# Nanobody substitutions against a thiol:disulfide interchange protein

The target is a thiol:disulfide interchange protein: MLKSAIKRFSQLLVLMMVSTLALAAESYQEGTHYIRLSKPVPVSVPGKIEVAELFWYGCPHCFEFEPYVESWSKNLPDDVNFERVPATFSKLWQTHAGAFYAAAALGIGDKLHGDFFNRIHRNNEKLADVDSLAKFFANYGVTEDEAKKALKSFGVKSRVQQAGARIRGYQALGVPGLVINGKYRIDTGMAGSWTNMLKIAEYLVEQERNAVK

The starting nanobody, numbered sequentially along its chain, is: QVQLVESGGGLVQPGGSLRLSCAASGFSFSGGFVEYMGWFRQAPGQGLEAVAAIEGFGGKTYYADSVKGRFTISRDNSKNTLYLQMNSLRAEDTAVYYCAAKGFDFDEPGSSLDYWGQGTLVTVSS

Co-folded model of the target and the binder:
């Protein structure tokens, strides 16, 4: 009786420890930390696991998240495609999305991305029209005329419309957000911290990597 | 359109408890638009007093000294609802309680707007 009771207690303790460690290692739950999208959105680069960042340059939380996600994205494995998707919830947001894609088309997007946030949040600039955006772009090795052409181009307008469709496909409720493989969305309010946003993303990337195998 | 609707007010004896609810619509707590949500109160003939607040992100809570240890602010993101649990109520807690949210301005980058409910009356009386 005593030896049997000791054995059962030890086995129960091990089960509790294993369950606790497994839950801690896989602590993120659908419906609590992330949601599953009702319809998957196709990824941009076939064969890679996509991490899409949903953002708006005018968003204070996106500004706070930027140093975290920027640093994190530079260390992603080669099987992950990181992509920024500007949200388009209003005309002003569509103007800023156009600026994002125009900067990318001009090859200056990576250089000015952080400064775009700084101008809005630290310097109280709006950057809400072609003239102000063109002057801003001109600090990065393009002319104001080149910037204006890109900002007004059909190519950029098409990219903004495509971003709108992606944001609707993601069923996005706000920004910032992360979408994994067009299947799972991580919202700020569910994650609880910037570090947890990234930990949940890493967890979902690993799940998607293993599902391919 | 953003709306905040309070409920759960009423008459209660000193030492009693009430739970206030604030149902939000027009935005999602999980969507990142909210900087802070909170409860404010206005006693008859007095100005507005901040009672409790919770960050829209991170969940850090703040309390007025007069309510610390007696009141608890919380939220349920799945129900889009903010709560105020009020315990050990005192006569001086009698007030109209307002739910409020400070959220991002969609039309002015880097700016915020304040949203307010209509209020719910709490009366603490023998």
């Amino acid at each position: 009786m005593l030896k049997s009771a000791i054995k059962r207690f030890s086995q129960l303790l091990v089960l509790m420890m294993v369950s606790t460690l497994a839950l801690a290692a896989e602590s993120y739950q659908e419906g609590t930390h992330y949601i599953r999208l009702s319809k998957p959105v196709p990824v941009s680069v076939p064969g890679k696991i996509e991490v899409a960042e949903l953002f708006w340059y005018g968003c204070p939380h996106c500004f706070e998240f930027e140093p975290y996600v920027e640093s994190w994205s530079k260390n992603l494995p080669d099987d992950v495609n990181f992509e920024r998707v500007p949200a388009t919830f209003s005309k002003l947001w569509q103007t800023h999305a156009g600026a994002f894609y125009a900067a990318a088309a001009l090859g200056i997007g990576d250089k000015l991305h952080g400064d775009f946030f700084n101008r809005i949040h630290r310097n109280n600039e709006k950057l809400a029209d072609v003239d102000s955006l063109a002057k801003f772009f001109a600090n990065y090795g393009v002319t104001e005329d080149e910037a204006k052409k890109a900002l007004k181009s059909f190519g950029v307008k098409s990219r903004v419309q495509q971003a709108g469709a992606r944001i609707r496909g993601y069923q996005a409720l706000g920004v910032p957000g992360l979408v994994i493989n067009g299947k799972y969305r991580i919202d700020t309010g569910m994650a609880g911290s910037w570090t947890n946003m990234l930990k949940i993303a890493e967890y979902l990337v690993e799940q998607e990597r293993n599902a391919v195998k | 359109q953003v709306q905040l609707v309070e409920s759960g007010g009423g008459l209660v004896q000193p030492g009693g408890s009430l739970r206030l609810s604030c149902a939000a619509s027009g935005f999602s707590f999980s969507g990142g638009f909210v900087e802070y949500m909170g409860w404010f109160r206005q006693a008859p003939g007095q100005g507005l007093e901040a009672v409790a607040a919770i960050e829209g992100f991170g969940g850090k809570t703040y309390y007025a000294d007069s309510v610390k240890g007696r009141f608890t602010i919380s939220r349920d993101n799945s129900k889009n609802t903010l709560y105020l649990q009020m315990n050990s109520l005192r006569a001086e807690d009698t007030a109209v309680y307002y739910c409020a949210a400070k959220g991002f301005d969609f039309d002015e980058p880097g700016s915020s707007l304040d949203y307010w409910g209509q209020g719910t009356l709490v009366t603490v009386s023998s």

Every structure and binding outcome here is predicted from a model of the interface, and none is measured.

## 1. S112A

What happens when S112A removes a hydroxyl from the nanobody's CDR3?

Computed binding goes down sharply. Ser112 has no steady contact with the target, yet the alanine variant cannot be placed with confidence. The contacts do not explain this; the hydroxyl may help shape the loop. The starting design remains the current lead.

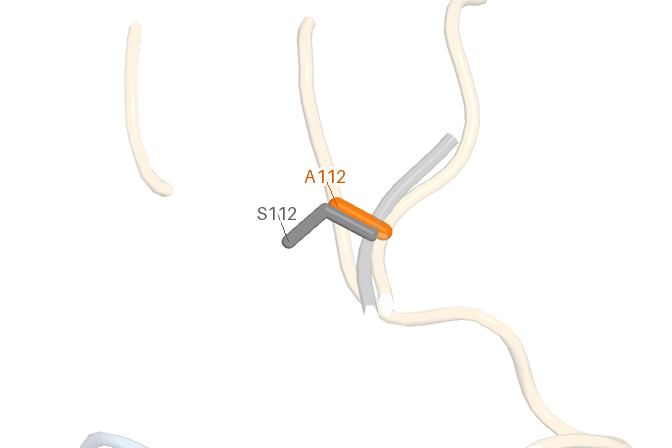
S112A, with the old side chain gray and the new one orange; target residues, blue in other close-ups, are too distant to appear. In every panel, a dashed line is a polar contact in that particular model; the description keeps to bonds found in a majority of the models.

## 2. F104Y

How does adding a hydroxyl to CDR3 with F104Y affect the design?

Predicted affinity is higher, and this variant becomes the current lead. Phe104 lies against the target's Cys59 and Pro60. Tyr104 keeps both, reaches target Trp93 and Val175, and hydrogen-bonds to the Val175 backbone, which a phenylalanine side chain cannot do. The binder's Phe106 also gains contact with target Phe89.

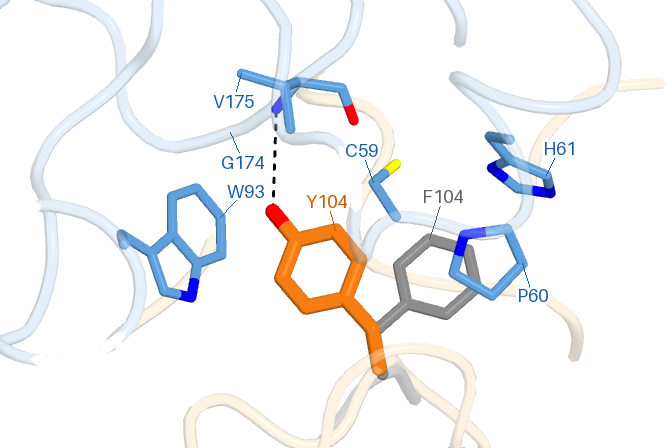
F104Y beside target Cys59, Pro60, Trp93 and Val175.

## 3. F106P

What does F106P do, two positions along the same loop?

Computed binding goes down, so Phe106 stays. Its ring rests on target Phe89 and Trp93, while its backbone hydrogen-bonds to Ser90 and Trp93. Proline, lacking both an aromatic ring and a backbone NH, keeps only the bond to Trp93. The binder's Tyr104 also loses its bond to target Val175.

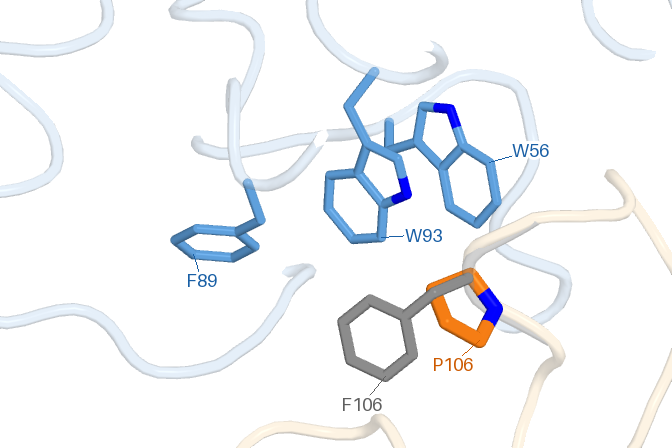
F106P near target Trp56, Phe89 and Trp93.

## 4. S28Y/D107I

How does S28Y/D107I, spanning CDR1 and CDR3, compare with the current lead?

Its predicted affinity is much lower, and the pair is dropped. Ser28 originally contacts target Leu173, and Asp107 grazes target Ser90 and Leu92. The variant has no reliable binding pose, and this step cannot show which substitution is responsible.

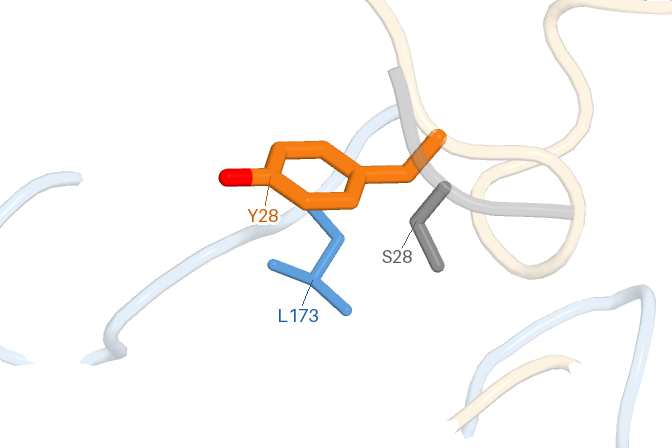
S28Y next to target Leu173.

## 5. F33N/F57M/F106A/D114I

What follows when F33N/F57M/F106A/D114I alters all three CDRs?

Computed binding goes up by a wide margin, and all four are carried forward. In CDR1, Asn33 makes a backbone-to-backbone hydrogen bond with target Val175, which Phe33 only brushes. In CDR2, flexible Met57 covers the same target patch as Phe57: Thr188, Gly192, Ser193 and Trp194.

In CDR3, Ala106 retains target Trp93 but gives up Phe89 and Ser90, and position 114 has no lasting contact before or after. No single substitution can take the credit.

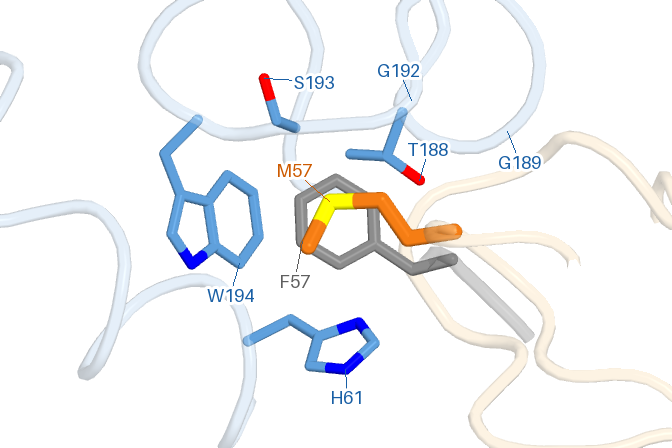
F57M against target Thr188, Gly192, Ser193 and Trp194.

## 6. G56R

What is the effect of placing arginine in CDR2 with G56R?

Predicted affinity is far lower, leaving the current lead unchanged. Gly56 sits just within reach of target Gly189, and the arginine variant yields no trustworthy pose. A long, charged side chain may not fit here, or the loop may need glycine's flexibility.

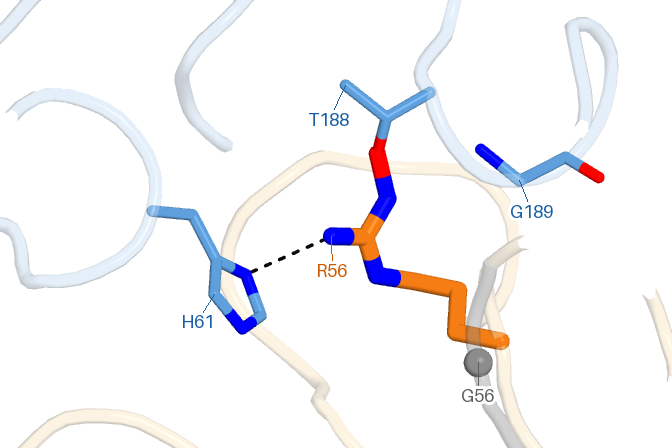
G56R near target His61, Thr188 and Gly189.

## 7. N33F/A106F

What if N33F/A106F returns phenylalanine to CDR1 and CDR3?

Computed binding goes up, making this the current lead. Phe33 gives up the backbone bond to target Val175, but Phe106 recovers its packing with target Phe89 and its bond to Ser90. The binder's Ser30 also gains a backbone bond with target Thr188.

Restored aromatic packing is a plausible cause, though the two substitutions are not separated. The comparison with step 2 does show that F57M/D114I is favorable as a pair.

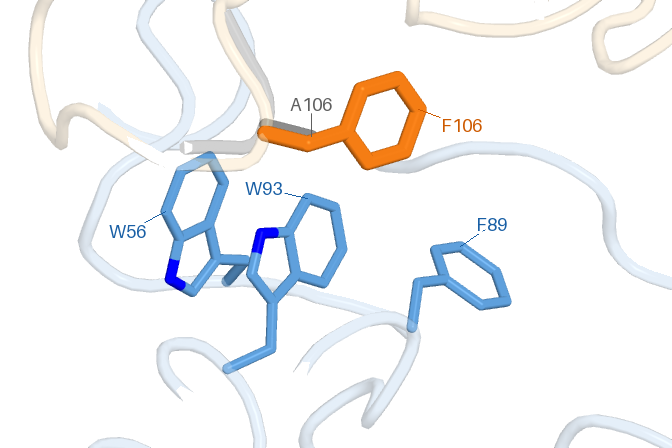
A106F beside target Trp56, Phe89 and Trp93.

## 8. G31S

How does the design respond when G31S adds a small side chain to CDR1?

Predicted affinity is higher, and Ser31 joins the current lead. It keeps glycine's backbone bond to target Thr188 and adds packing against Gly174. The binder's Phe33 now forms a backbone bond with target Val175, suggesting that serine helps settle CDR1 along this target loop.

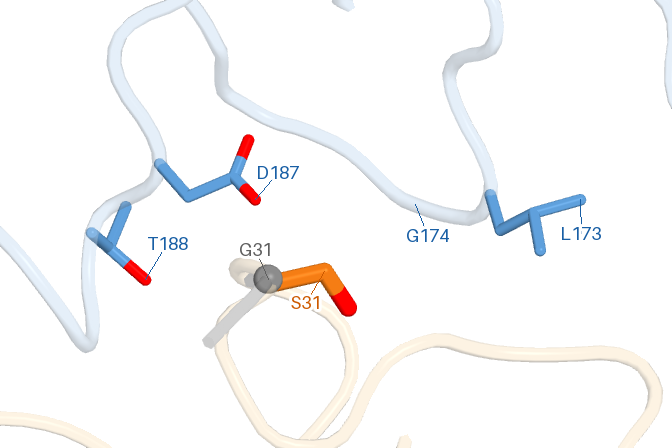
G31S among target Leu173, Gly174, Asp187 and Thr188.

## 9. S30I/G58S

Where does S30I/G58S, in CDR1 and CDR2, leave the design?

Computed binding is about the same, and neither substitution is kept. Ile30 loses serine's hydrogen bonds to target Asp187 and Thr188 but adds packing against Gly189, perhaps an even trade. Position 58 only skims target Gly192 with either residue.

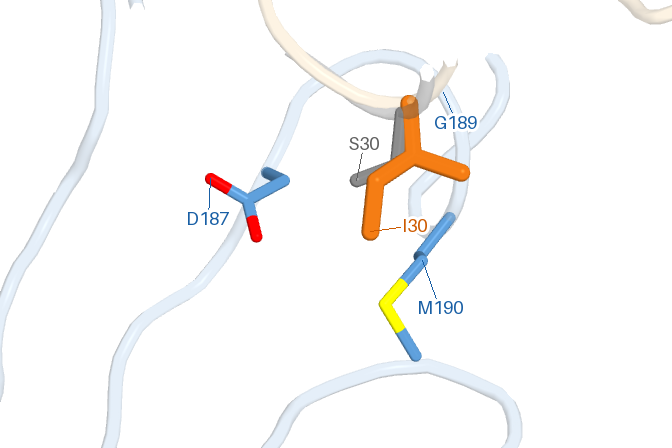
S30I alongside target Asp187, Gly189 and Met190.

## 10. G32R

What comes of G32R in CDR1?

Computed binding goes down steeply, so glycine stays. The backbone of Gly32 hydrogen-bonds to target His61 and Thr188, whereas the variant has no dependable pose. Such a close backbone approach probably leaves no room for arginine.

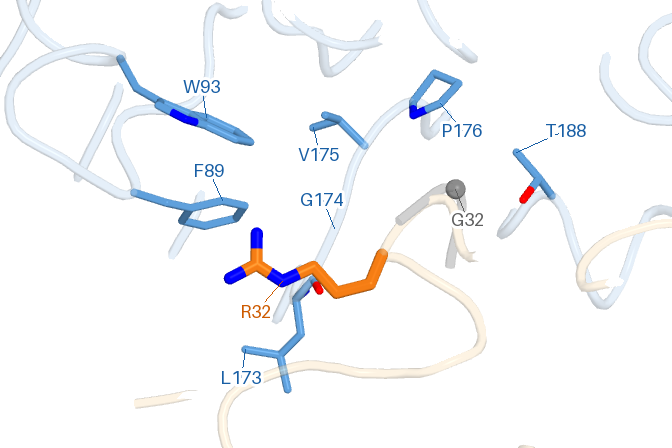
G32R laid onto the earlier design's pose, near target Phe89, Trp93, Val175 and Thr188.

## 11. S31G/F106M

How does S31G/F106M, touching CDR1 and CDR3, fare?

Predicted affinity is lower, and the current lead stands. Gly31 loses contact with target Gly174, and the binder's Phe33 loses its bond to target Val175. Met106 still lies against target Phe89 and Trp93 but lacks the backbone bond to Ser90. Step 8 suggests that removing Ser31 contributes; methionine's share is unknown.

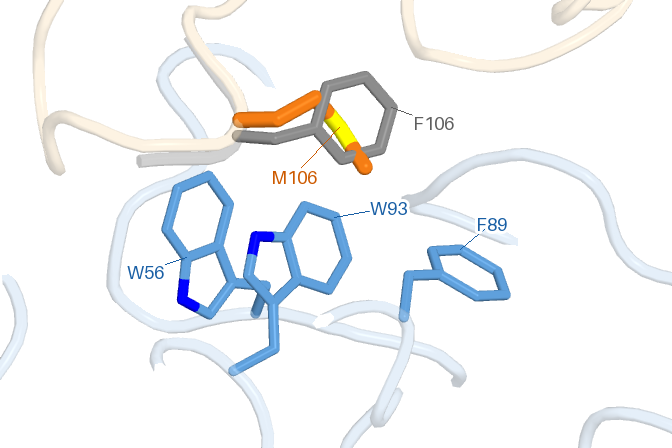
F106M with target Trp56, Phe89 and Trp93.

## 12. S30Y/F106W

What happens when S30Y/F106W enlarges side chains in CDR1 and CDR3?

The pair has lower predicted affinity and is set aside. Tyr30 keeps target Gly189 and Met190 but loses the hydrogen bonds to Asp187 and Thr188. Trp106 retains the aromatic packing without the bond to target Ser90, and binder Ser31 leaves target Gly174. The added bulk may displace both loops.

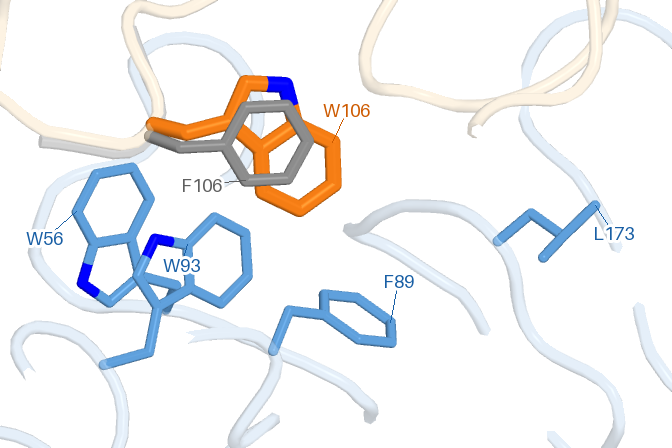
F106W near target Trp56, Phe89, Trp93 and Leu173.

## 13. F27W/S31L/F33W/P109W

What results from F27W/S31L/F33W/P109W, with three substitutions in CDR1 and one in CDR3?

Computed binding goes far down, and none is retained. In the current lead, Pro109 nestles among target Trp56, Leu92, His96, Ile120 and Lys126, while Phe27, Ser31 and Phe33 lie along the target's Leu173 to Val175 stretch. No convincing pose emerges for the variant. Crowding at either site could be responsible.

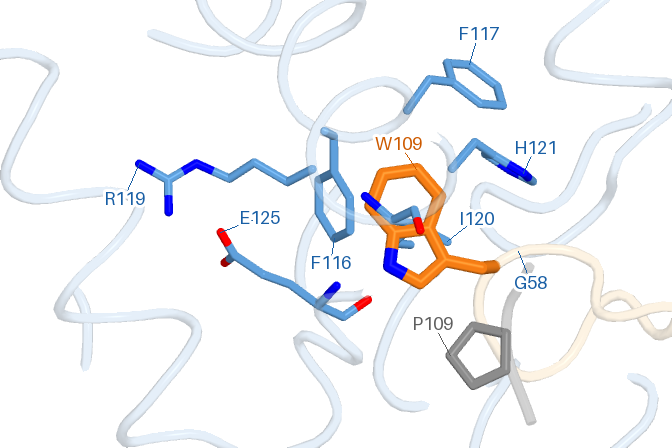
P109W overlaid on the earlier design's pose, with target Gly58, Phe117, Ile120 and His121.

## 14. Y104F

What does Y104F do in the current lead's CDR3?

Predicted affinity is much lower, so Tyr104 stays. Phenylalanine still contacts target Cys59, Trp93 and Val175, but trades Trp56 for Pro60 and cannot hydrogen-bond to the Val175 backbone. CDR1 also loses contacts with target Asp187, Gly174 and Val175. Together with step 2, this suggests that the hydroxyl helps position the wider interface.

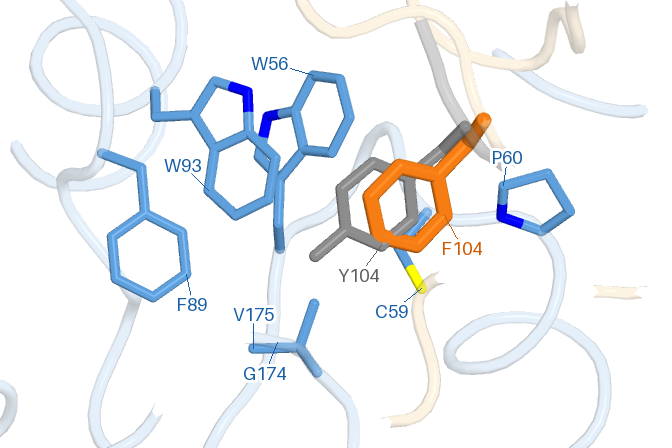
Y104F among target Trp56, Cys59, Pro60, Trp93 and Val175.

## 15. S28F

How does S28F in CDR1 affect the prediction?

Computed binding is essentially unchanged, and Ser28 is kept. Phenylalanine rests on target Leu173, which serine now only grazes, but binder Ser30 and Ser31 lose contacts, possibly cancelling the gain. Tolerance of a ring here casts suspicion on D107I in step 4, although tyrosine could behave differently.

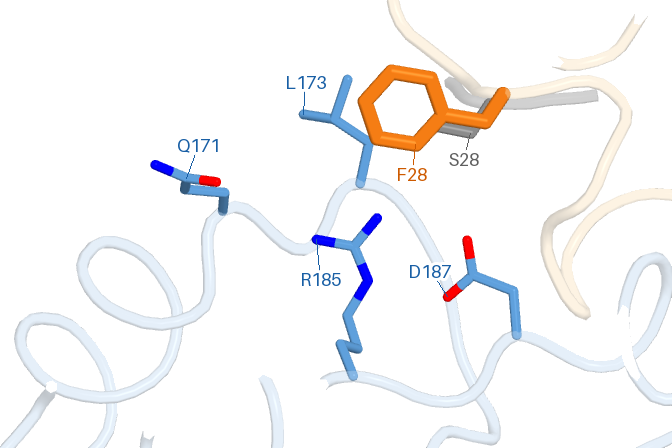
S28F near target Gln171, Leu173, Arg185 and Asp187.

## 16. F33T/E108Y

What is the outcome of F33T/E108Y, in CDR1 and CDR3?

Computed binding goes down markedly, and the pair is discarded. Thr33 adds a hydrogen bond to the target's Val175 backbone, but binder Ser31 loses its bond to target Thr188. Tyr108 still touches target Lys126 but cannot form glutamate's salt bridge. Losing that charge pair is a plausible cause, though it is not tested alone.

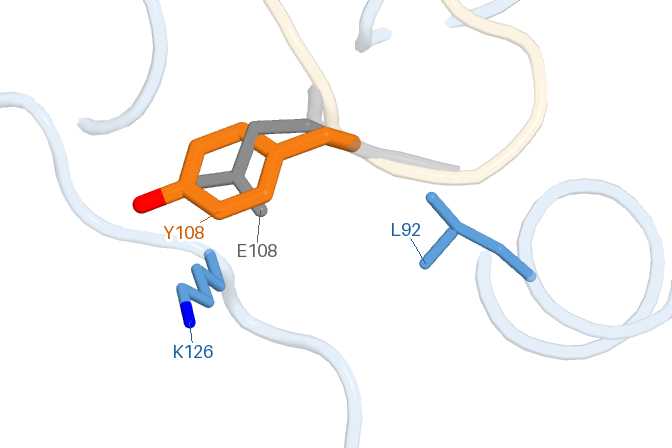
E108Y beside target Leu92 and Lys126.

## 17. Y104Q/P109N

What if Y104Q/P109N puts two amide side chains into CDR3?

Predicted affinity is far lower, and the current lead holds. The variant cannot be reliably positioned. Tyr104 normally packs between target Trp56, Cys59, Trp93 and Val175, and Pro109 occupies a largely nonpolar site. Flexible, polar amides are probably poor replacements for these rings.

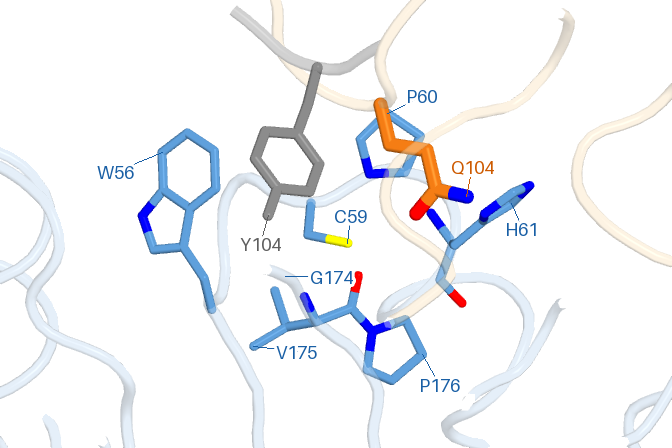
Y104Q placed on the earlier design's pose, near target Trp56, Cys59, Pro60 and Val175.

## 18. S31G/E35R/M57F/P109S

How does S31G/E35R/M57F/P109S, spread across the three CDRs, compare?

Computed binding goes down heavily, so none is adopted. The substitutions affect Ser31 at target Gly174, Met57 at the target's Trp194 patch and Pro109 in its pocket, and reverse the charge of Glu35, which skirts target Pro60 and His61. With no credible pose for the variant, their effects cannot be untangled.

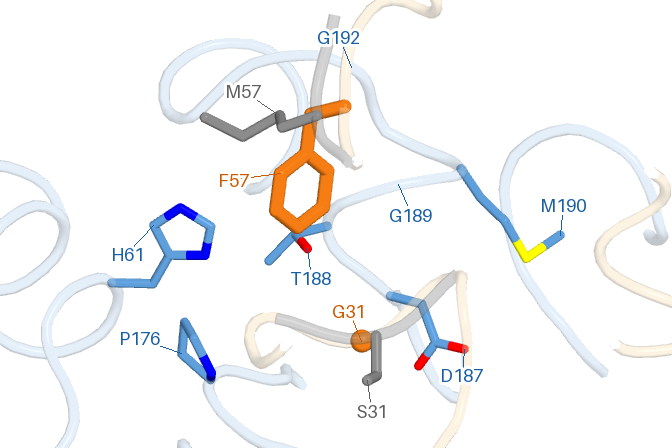
M57F and S31G laid onto the earlier design's pose, near target His61, Asp187, Thr188 and Gly192.

## The best design and what the target wants

The best design overall comes from step 8: QVQLVESGGGLVQPGGSLRLSCAASGFSFSSGFVEYMGWFRQAPGQGLEAVAAIEGMGGKTYYADSVKGRFTISRDNSKNTLYLQMNSLRAEDTAVYYCAAKGYDFDEPGSSLIYWGQGTLVTVSS

It differs from the start by G31S/F57M/F104Y/D114I. Its predicted affinity is much higher, and its interface is modeled with confidence.

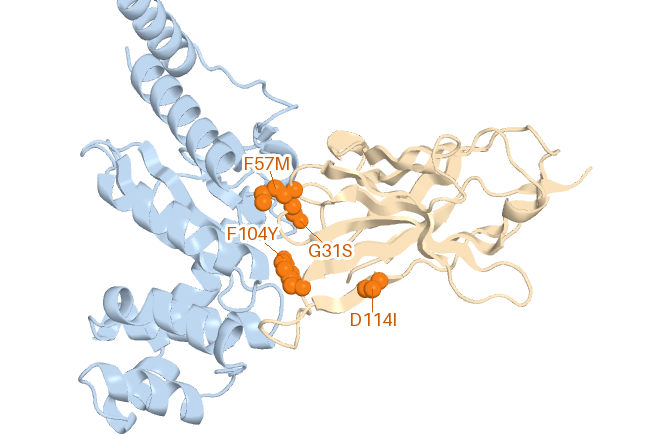
The final complex, with the target pale blue, the binder pale orange and the side chains that differ from the start as orange spheres.

In CDR3, the predictions most clearly favor Tyr104, whose ring packs while its hydroxyl reaches the target's Val175 backbone. They also favor Phe106 against target Phe89 and Trp93, acidic Glu108 opposite target Lys126, and compact Pro109 in its pocket, although the evidence for the last two comes from combined substitutions.

CDR1 works largely through its backbone. Small residues at positions 30 to 32 (Ser, Ser, Gly) suit its close approach to target Gly174 and Asp187 to Met190. In CDR2, the predictions favor nonpolar Met57 on the target's Trp194 patch, with credit shared with Ile114 in CDR3.

The predictions argue against arginine at Gly32 or Gly56, proline at position 106, and removing the hydroxyl of Tyr104 or of Ser112, even though the latter makes no steady target contact.